# A nanobody against a DUF2693 domain-containing protein

The surface this nanobody covers on its target, a bacterial DUF2693 domain-containing protein, is made of beta strands with neighbouring helices and loops. Aromatic and aliphatic side chains lie there among polar and charged ones.

Target sequence: MKQKKRPASQTEAMKLRWKKRIVFEKGYTEMCAEWMAERLEALTDHLQYGHAAIAYQKQNGDFKLVKATLIYYEAEFHKKYDPTQIEGAVVYWNVDEQRWTTFQMENFMEWRPIV

Starting nanobody: EVQLLESGGGEVQPGGSLRLSCAASGFTVGDYLMSWYRQAPGKQREWVSVINTFGGTIYAESVKGRFTISRDNAKNTLYLQMSSLRAEDTAVYYCVRFELGIYVPTNIAKEYWGQGTLVTVKP

Predicted complex (target, then binder):
């Protein structure tokens, strides 16, 4: 028996929380923050299967362009990656520096897949 | 062919203002992450500002509050409005387009750079 129409998905609730945080922290328009939340959701999905280039501002003000992945996350942390648990810090494996680090979602600028 | 042509540089007194322009061809500026960098004599290239496709902007701490990045999609032009200029802002300013990947494995540092425009703030 197929499930009937569900309430708003966890993904949609997650993206709404992210949008609200981005508006609060940066003062961006609702449309810009919504775009960022959509891009971040797609990024966290892609990172679980592959690599991406990510542009963001570090907390110290520096601009970063990094090669990132989450493919090692389950092996390292002994749990499945769950983007609904992101409150602000987005964790990633920095491929070139060979270490785990984070960026704050409101400082995200853009990403592209690396195939 | 992607091309970036900066203009608007020149000499200015401390506290003065300039607007730099970057005319783009071969692509639409609004579709890409666009940036300004600068290089002072004897120093390494330094990031100045970035604008994303939906108008989010970030600035280096040294220019925050004094410089504004913007674009005009109808003119396919990126701008840097500079005010309250200081001697340490003297540099060649570069317009940069970032390309953040394709579906073939590539280095993420494939950028397109303009030739630069010189800004000189008198001592």
């Amino acid at each position: 028996m197929k499930q009937k129409k569900r309430p708003a998905s966890q993904t949609e609730a997650m993206k709404l929380r992210w949008k609200k945080r981005i508006v609060f922290e940066k003062g961006y328009t609702e449309m810009c923050a919504e775009w960022m939340a959509e891009r971040l959701e797609a990024l966290t999905d892609h990172l679980q299967y592959g690599h991406a280039a990510i542009a963001y501002q570090k907390q110290n003000g520096d601009f970063k362009l990094v090669k990132a992945t989450l493919i090692y996350y389950e092996a390292e942390f002994h749990k499945k990656y769950d983007p609904t648990q992101i409150e602000g810090a987005v964790v990633y494996w920095n491929v070139d520096e060979q270490r785990w680090t984070t960026f704050q979602m409101e400082n995200f600028m853009e990403w592209r897949p690396i195939v | 062919e992607v091309q970036l042509l900066e203009s608007g540089g020149g000499e200015v007194q401390p506290g003065g203002s300039l607007r730099l322009s970057c005319a783009a061809s071969g692509f639409t500026v609004g579709d890409y992450l666009m940036s300004w960098y600068r290089q002072a004599p004897g120093k390494q290239r330094e990031w100045v500002s970035v604008i994303n496709t939906f108008g989010g902007t970030i600035y280096a701490e040294s220019v925050k509050g004094r410089f504004t990045i913007s674009r005009d999609n109808a003119k396919n032009t990126l701008y840097l409005q500079m005010s309250s200029l200081r001697a340490e802002d003297t540099a060649v300013y570069y317009c940069v387009r970032f390309e953040l990947g394709i579906y073939v494995p590539t280095n993420i540092a494939k950028e397109y750079w303009g030739q630069g425009t010189l800004v000189t703030v008198k001592p």

Residues are numbered sequentially along each chain, not by an antibody scheme. All structures and binding outcomes here are computed predictions, with no experiment behind them. Each variant is made from the running best and compared with it.

## The CDR2 and CDR3 loops

Following I to W at position 58 and G to I at position 101, the binder is predicted to bind far less tightly. In CDR2, W58 keeps target Q57 and M109 but trades packing on F63 for a hydrogen bond to Y28. In CDR3, I101 only grazes target P113, and binder L100 loses target E110. Added bulk at either site could be responsible.

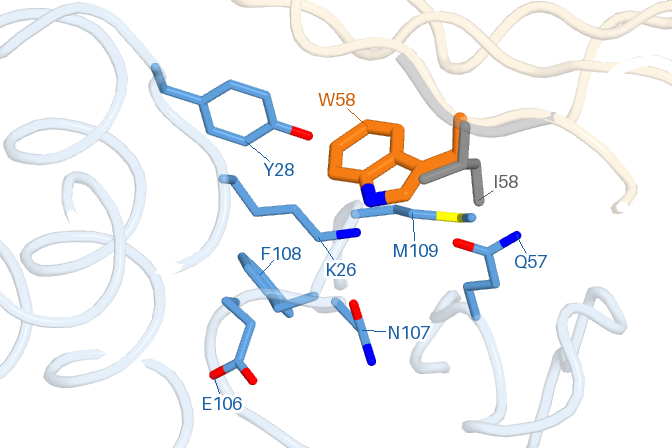
I to W at position 58, old side chain gray and new orange, with target residues including Y28, Q57 and M109 in blue. Here and below, any dashes link polar atoms that lie close in one sampled model; only those that persist from model to model count as bonds in the text.

P to R at position 105 is expected to make the binder more potent. Neither side chain holds a stable contact with the target from this CDR3 position, so the contacts do not explain the gain. R105 is carried forward in the new running best.

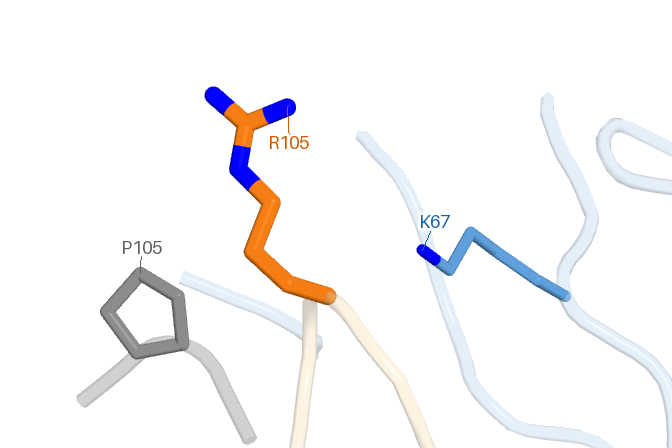
P to R at position 105 near target K67, with the old binder laid onto the new pose.

G to R at position 101 registers as a large predicted regression. The glycine lies lightly against target A53, R112, P113 and I114. Arginine instead presses against target R112, bringing two positive charges together, and binder F98 loses target L65. Repulsion and crowding are both plausible causes.

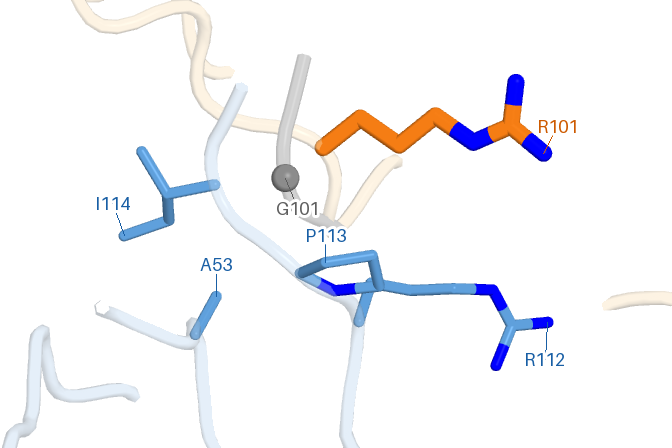
G to R at position 101, with target A53, R112, P113 and I114.

According to the structural model, combining N to F at position 52, G to I at position 55, I to D at position 108 and A to V at position 109 greatly decreases binding. The binder can no longer be placed reliably. Beforehand, its N52 hydrogen-bonds to the backbone of target M109, which a phenylalanine side chain cannot do, and its I108 rests on target L65 and V66, unlikely partners for aspartate.

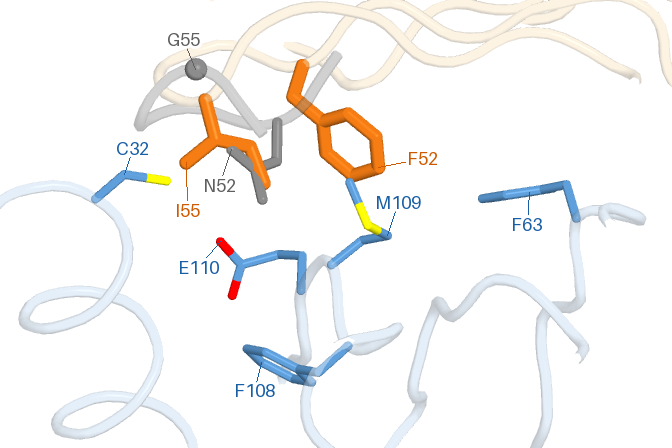
N to F at position 52 and G to I at position 55, with target C32, F63 and M109.

For G to W at position 55 with F to L at position 98, the computed binding outlook is negative. In CDR2, W55 only brushes target C32, as glycine does. In CDR3, F98 spans target F63 and L65, whereas the smaller leucine keeps only F63. A new hydrogen bond from binder T53 to target E110 apparently does not compensate.

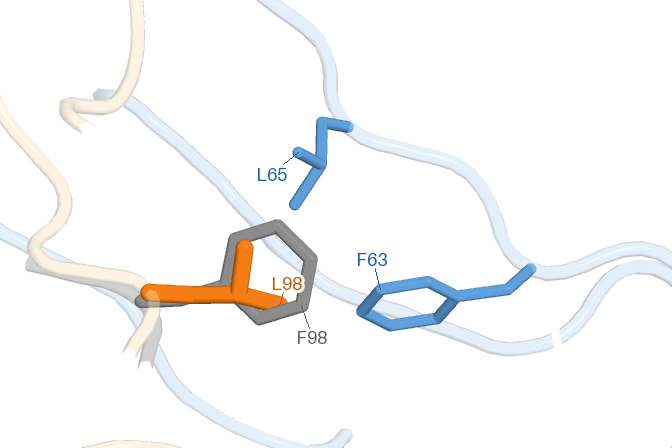
F to L at position 98, with target F63 and L65.

Following F to L at position 54, F to Y at position 98, L to V at position 100 and R to P at position 105, predicted binding is far weaker. No dependable pose emerges. The mutations alter side chains that cover target W35, F63, L65 and E110 to R112, and undo the earlier gain at 105, so the blame cannot be assigned to one.

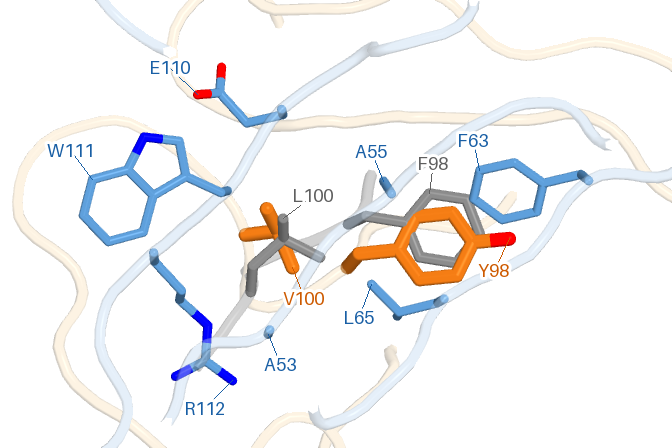
L to V at position 100 and F to Y at position 98, with target F63, L65 and W111.

Together, D to Q at position 31, I to F at position 51, N to W at position 52 and G to L at position 101 are expected to make the binder far less potent. Its placement is again uncertain. Binder D31, I51 and G101 make only glancing contacts beforehand, while N52 bonds to the target backbone. Every replacement is larger, which suggests crowding.

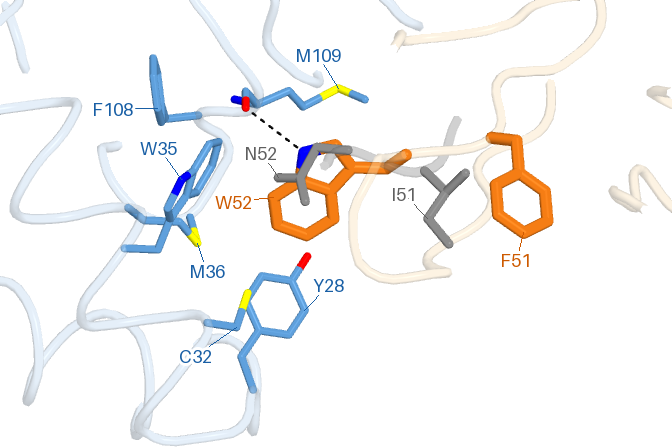
N to W at position 52 and I to F at position 51, with target C32, W35 and M109.

## The hydrophobic patch and its borders

L to T at position 33 comes out as a large computed step back. This CDR1 leucine lightly touches target A55, F63, M109 and E110, while threonine reaches only the last two. Even light hydrophobic cover seems to matter here, and a shorter, more polar side chain provides less.

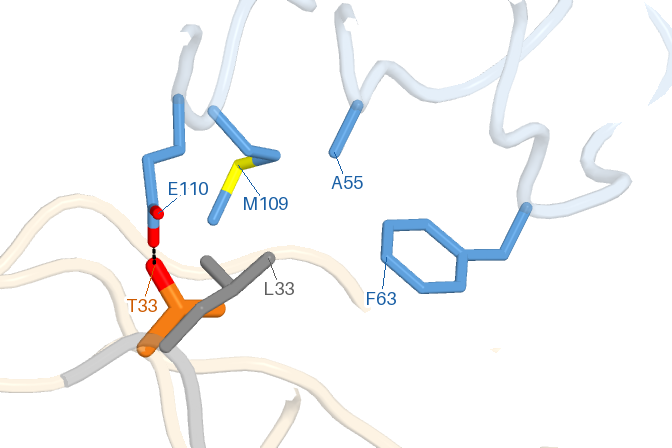
L to T at position 33, with target A55, F63, M109 and E110.

In the model, F to V at position 54 with I to F at position 108 sharply decreases binding. Binder V54 still meets target W35 and adds C32, but F108 loses the hold that isoleucine has on target L65 and V66. That points toward position 108, although neither mutation is tested alone.

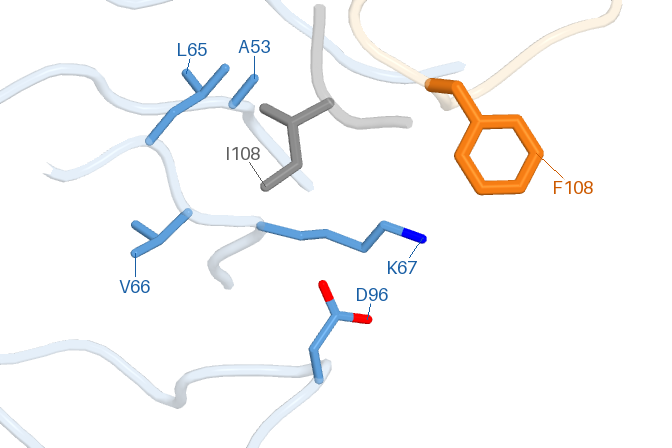
I to F at position 108, with target L65, V66 and K67.

The predicted outlook for G to D at position 56 with F to L at position 98 is strongly negative. Binder D56 brings a charge beside the largely nonpolar target residues Y28, C32, W35, M36 and M109, where shedding water is probably costly. Binder T57 loses its backbone hydrogen bond to target Y28, and L98 again misses target L65. New hydrogen bonds to target E110 and R112 do not rescue the variant.

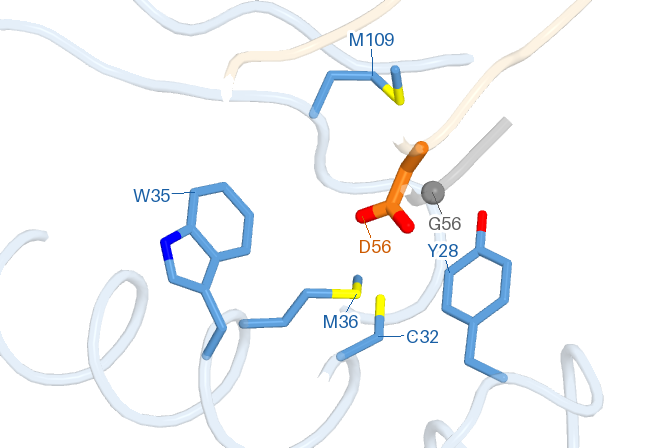
G to D at position 56, with target Y28, C32, W35, M36 and M109.

After L to E at position 100, the binder is predicted to hold the target far less tightly. Leucine lies along the target strand at E110, W111 and R112, whereas glutamate makes no lasting contact. A carboxylate likely suits this spot poorly, being hard to bury and alike in charge to target E110.

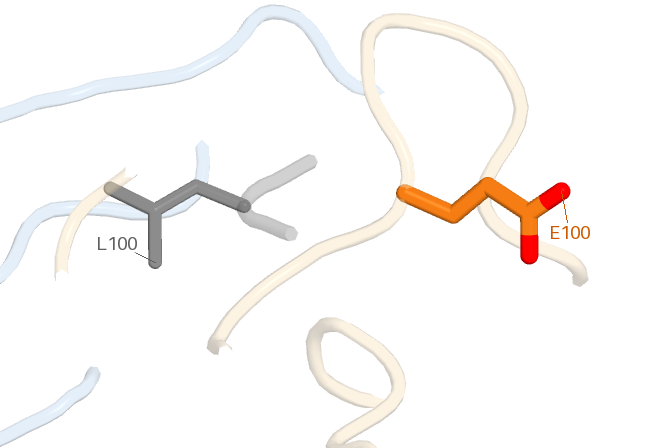
L to E at position 100, with the old binder laid onto the new pose and no target residue near enough to draw.

F to L at position 54 with L to Y at position 100 is expected to leave the binder much less potent. Its L54 stays on target W35, and Y100 keeps the leucine's partners while adding target A53 and L65. The contacts do not account for the loss, a reminder that touching more residues need not mean fitting better.

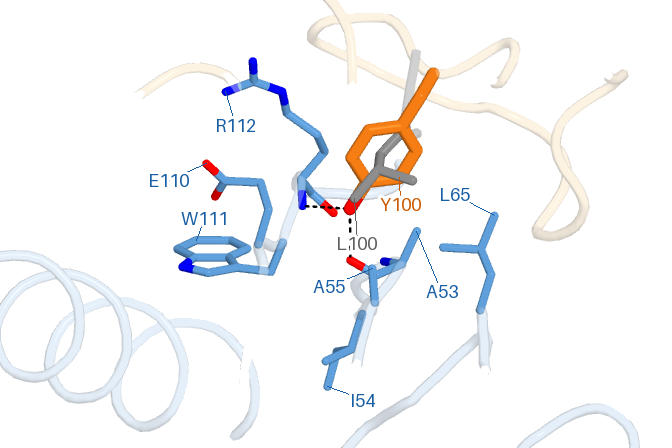
L to Y at position 100, with target A53, L65, W111 and R112.

## Around target Q57 and M109

I to L at position 58 amounts to a large predicted regression. Isoleucine sits against target Q57, F63 and M109. Leucine keeps M109 but leaves the other two for target N107, while binder framework residue W47 picks up Q57. The side chains are isomers, so shape is the likely cause.

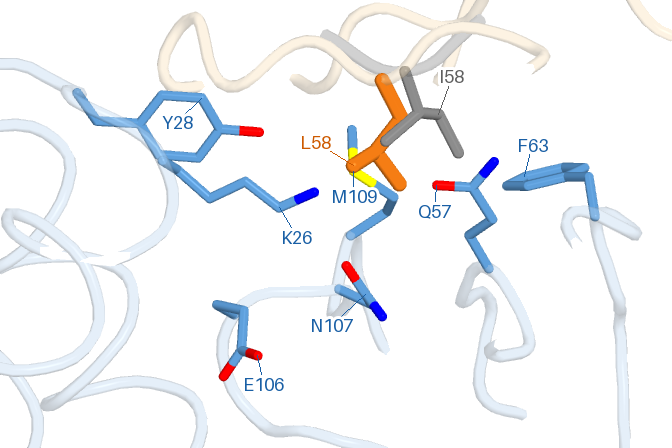
I to L at position 58, with target Q57, F63, N107 and M109.

According to the model, combining I to F at position 58, E to N at position 99, Y to G at position 103 and A to D at position 109 increases binding. Binder F58 lies against target K26, N107 and M109. Binder N99 gains a backbone hydrogen bond to target R112, while position 103 remains without a stable contact. Where alanine only grazes target L65, D109 forms salt bridges with target K67 and R112. Binder W47 and T53 also gain target M109 and E110, respectively. Charge pairing plausibly helps, but no mutation is isolated, and all four enter the running best.

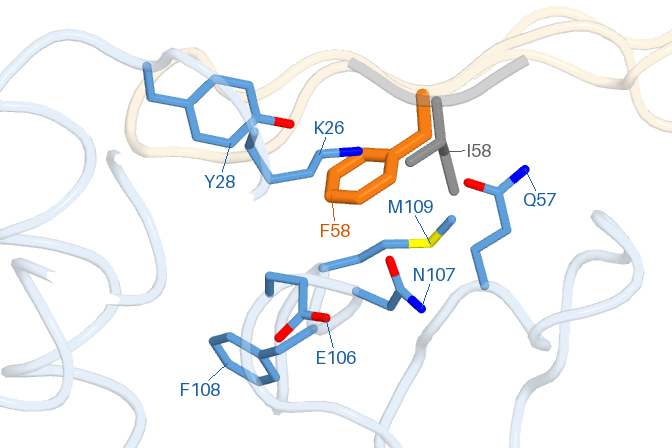
I to F at position 58, with target K26, N107 and M109.

For Y to L at position 59, the computed binding outlook is about neutral. This CDR2 residue hydrogen-bonds to target Q57 through its backbone, which leucine does too. The running best keeps Y59.

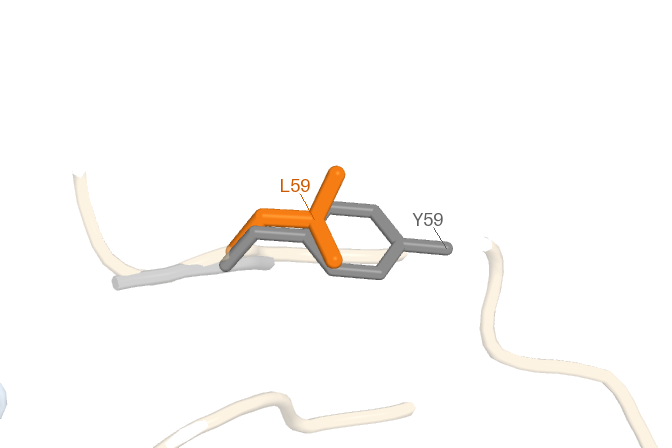
Y to L at position 59, with no target residue near enough to draw.

## The helix and the strand face

Following F to G at position 54 and N to D at position 107, the binder is predicted to bind more tightly. Its F54 covers target W35, M36, R39 and F108, while glycine merely skims C32 and W35. However, binder T53 now hydrogen-bonds to W35 and binder I102 settles against it, so removing the ring may let other residues reach the helix. Binder D107 loses the asparagine's hydrogen bond to the backbone of target V115. The separate effects are unknown, and both mutations are carried forward.

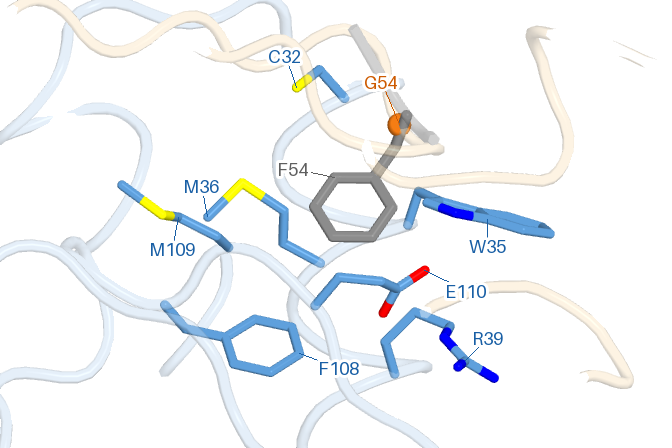
F to G at position 54, with target C32, W35, M36 and R39.

F to G at position 58, F to Y at position 98, L to Y at position 100 and R to Y at position 105 are together expected to lower potency. Binder F58 rests on target K26, Y28, Q57, N107 and M109, whereas glycine retains only faint contact with Q57 and M109. Binder Y98 and Y100 keep their predecessors' partners, but Y105 loses target P113, and G101 its backbone bond to target R39. Lost packing is a reasonable explanation.

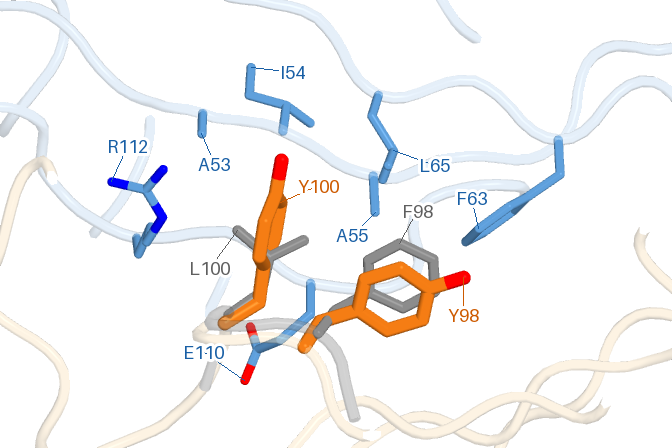
L to Y at position 100 and F to Y at position 98, with target A55, F63, L65 and R112.

The variant with L to F at position 33, G to Y at position 56, R to K at position 105 and T to H at position 106 is a predicted regression. Binder F33 adds target A55 and F63, and Y56 reaches target M31, C32 and W35. Meanwhile, binder K105 and H106 leave target P113 and R112 for V115, and hydrogen bonds to target Y28, W35 and R112 disappear. The extra packing may not repay those losses.

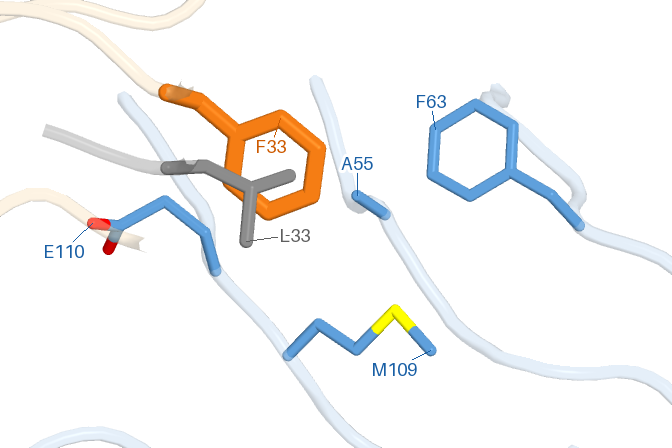
L to F at position 33, with target A55, F63, M109 and E110.

In the model, Y to A at position 59 leaves binding essentially unaffected. The backbone bond to target Q57 survives again, suggesting that the side chain matters little. Target R112 loses a hydrogen bond with binder T106 but gains packing from binder D109. The running best is unchanged.

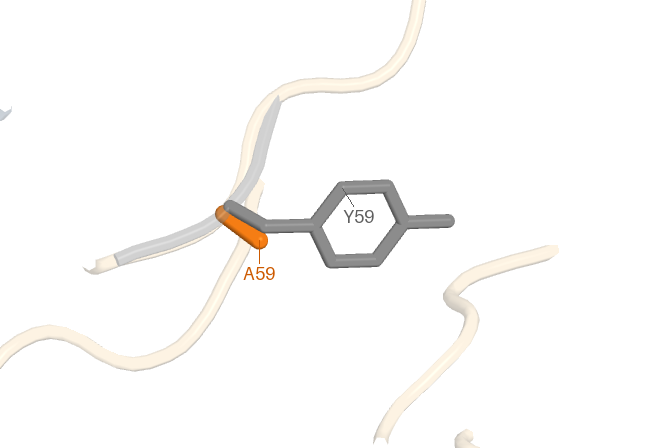
Y to A at position 59, with no target residue close enough to show.

## The whole interface

The best design overall carries F to G at position 54, I to F at 58, E to N at 99, Y to G at 103, P to R at 105, N to D at 107 and A to D at 109. It is predicted to bind far better than the start, with a confidently modelled interface.

Final nanobody: EVQLLESGGGEVQPGGSLRLSCAASGFTVGDYLMSWYRQAPGKQREWVSVINTGGGTFYAESVKGRFTISRDNAKNTLYLQMSSLRAEDTAVYYCVRFNLGIGVRTDIDKEYWGQGTLVTVKP

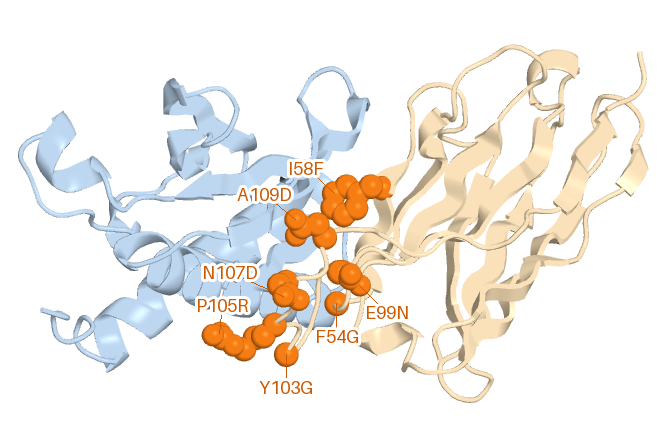
The final complex, with the target pale blue, the binder pale orange and side chains that differ from the start as orange spheres.

The predictions favor a closely fitted hydrophobic centre. Binder L33, W47, V50, F58 and F98 cover the region of target F63, L65 and M109, while binder L100 lies along the strand at W111. Around this centre, binder N52 and T53 supply side-chain hydrogen bonds, and acidic D109 pairs with target R112. Arginine is preferred to proline at binder position 105, and position 59 tolerates smaller side chains. Support for binder G54, F58 and D109 comes only from combined mutations.

The predictions disfavor threonine at binder position 33, leucine at 58, a negative charge at 100 and a positive one at 101. Every variant that replaces binder N52 or I108, or enlarges G55, G56 or G101, also fares worse, though nearly all carry other mutations. On this surface, the models favor matching shape and charge and preserving hydrogen bonds over simply adding bulk.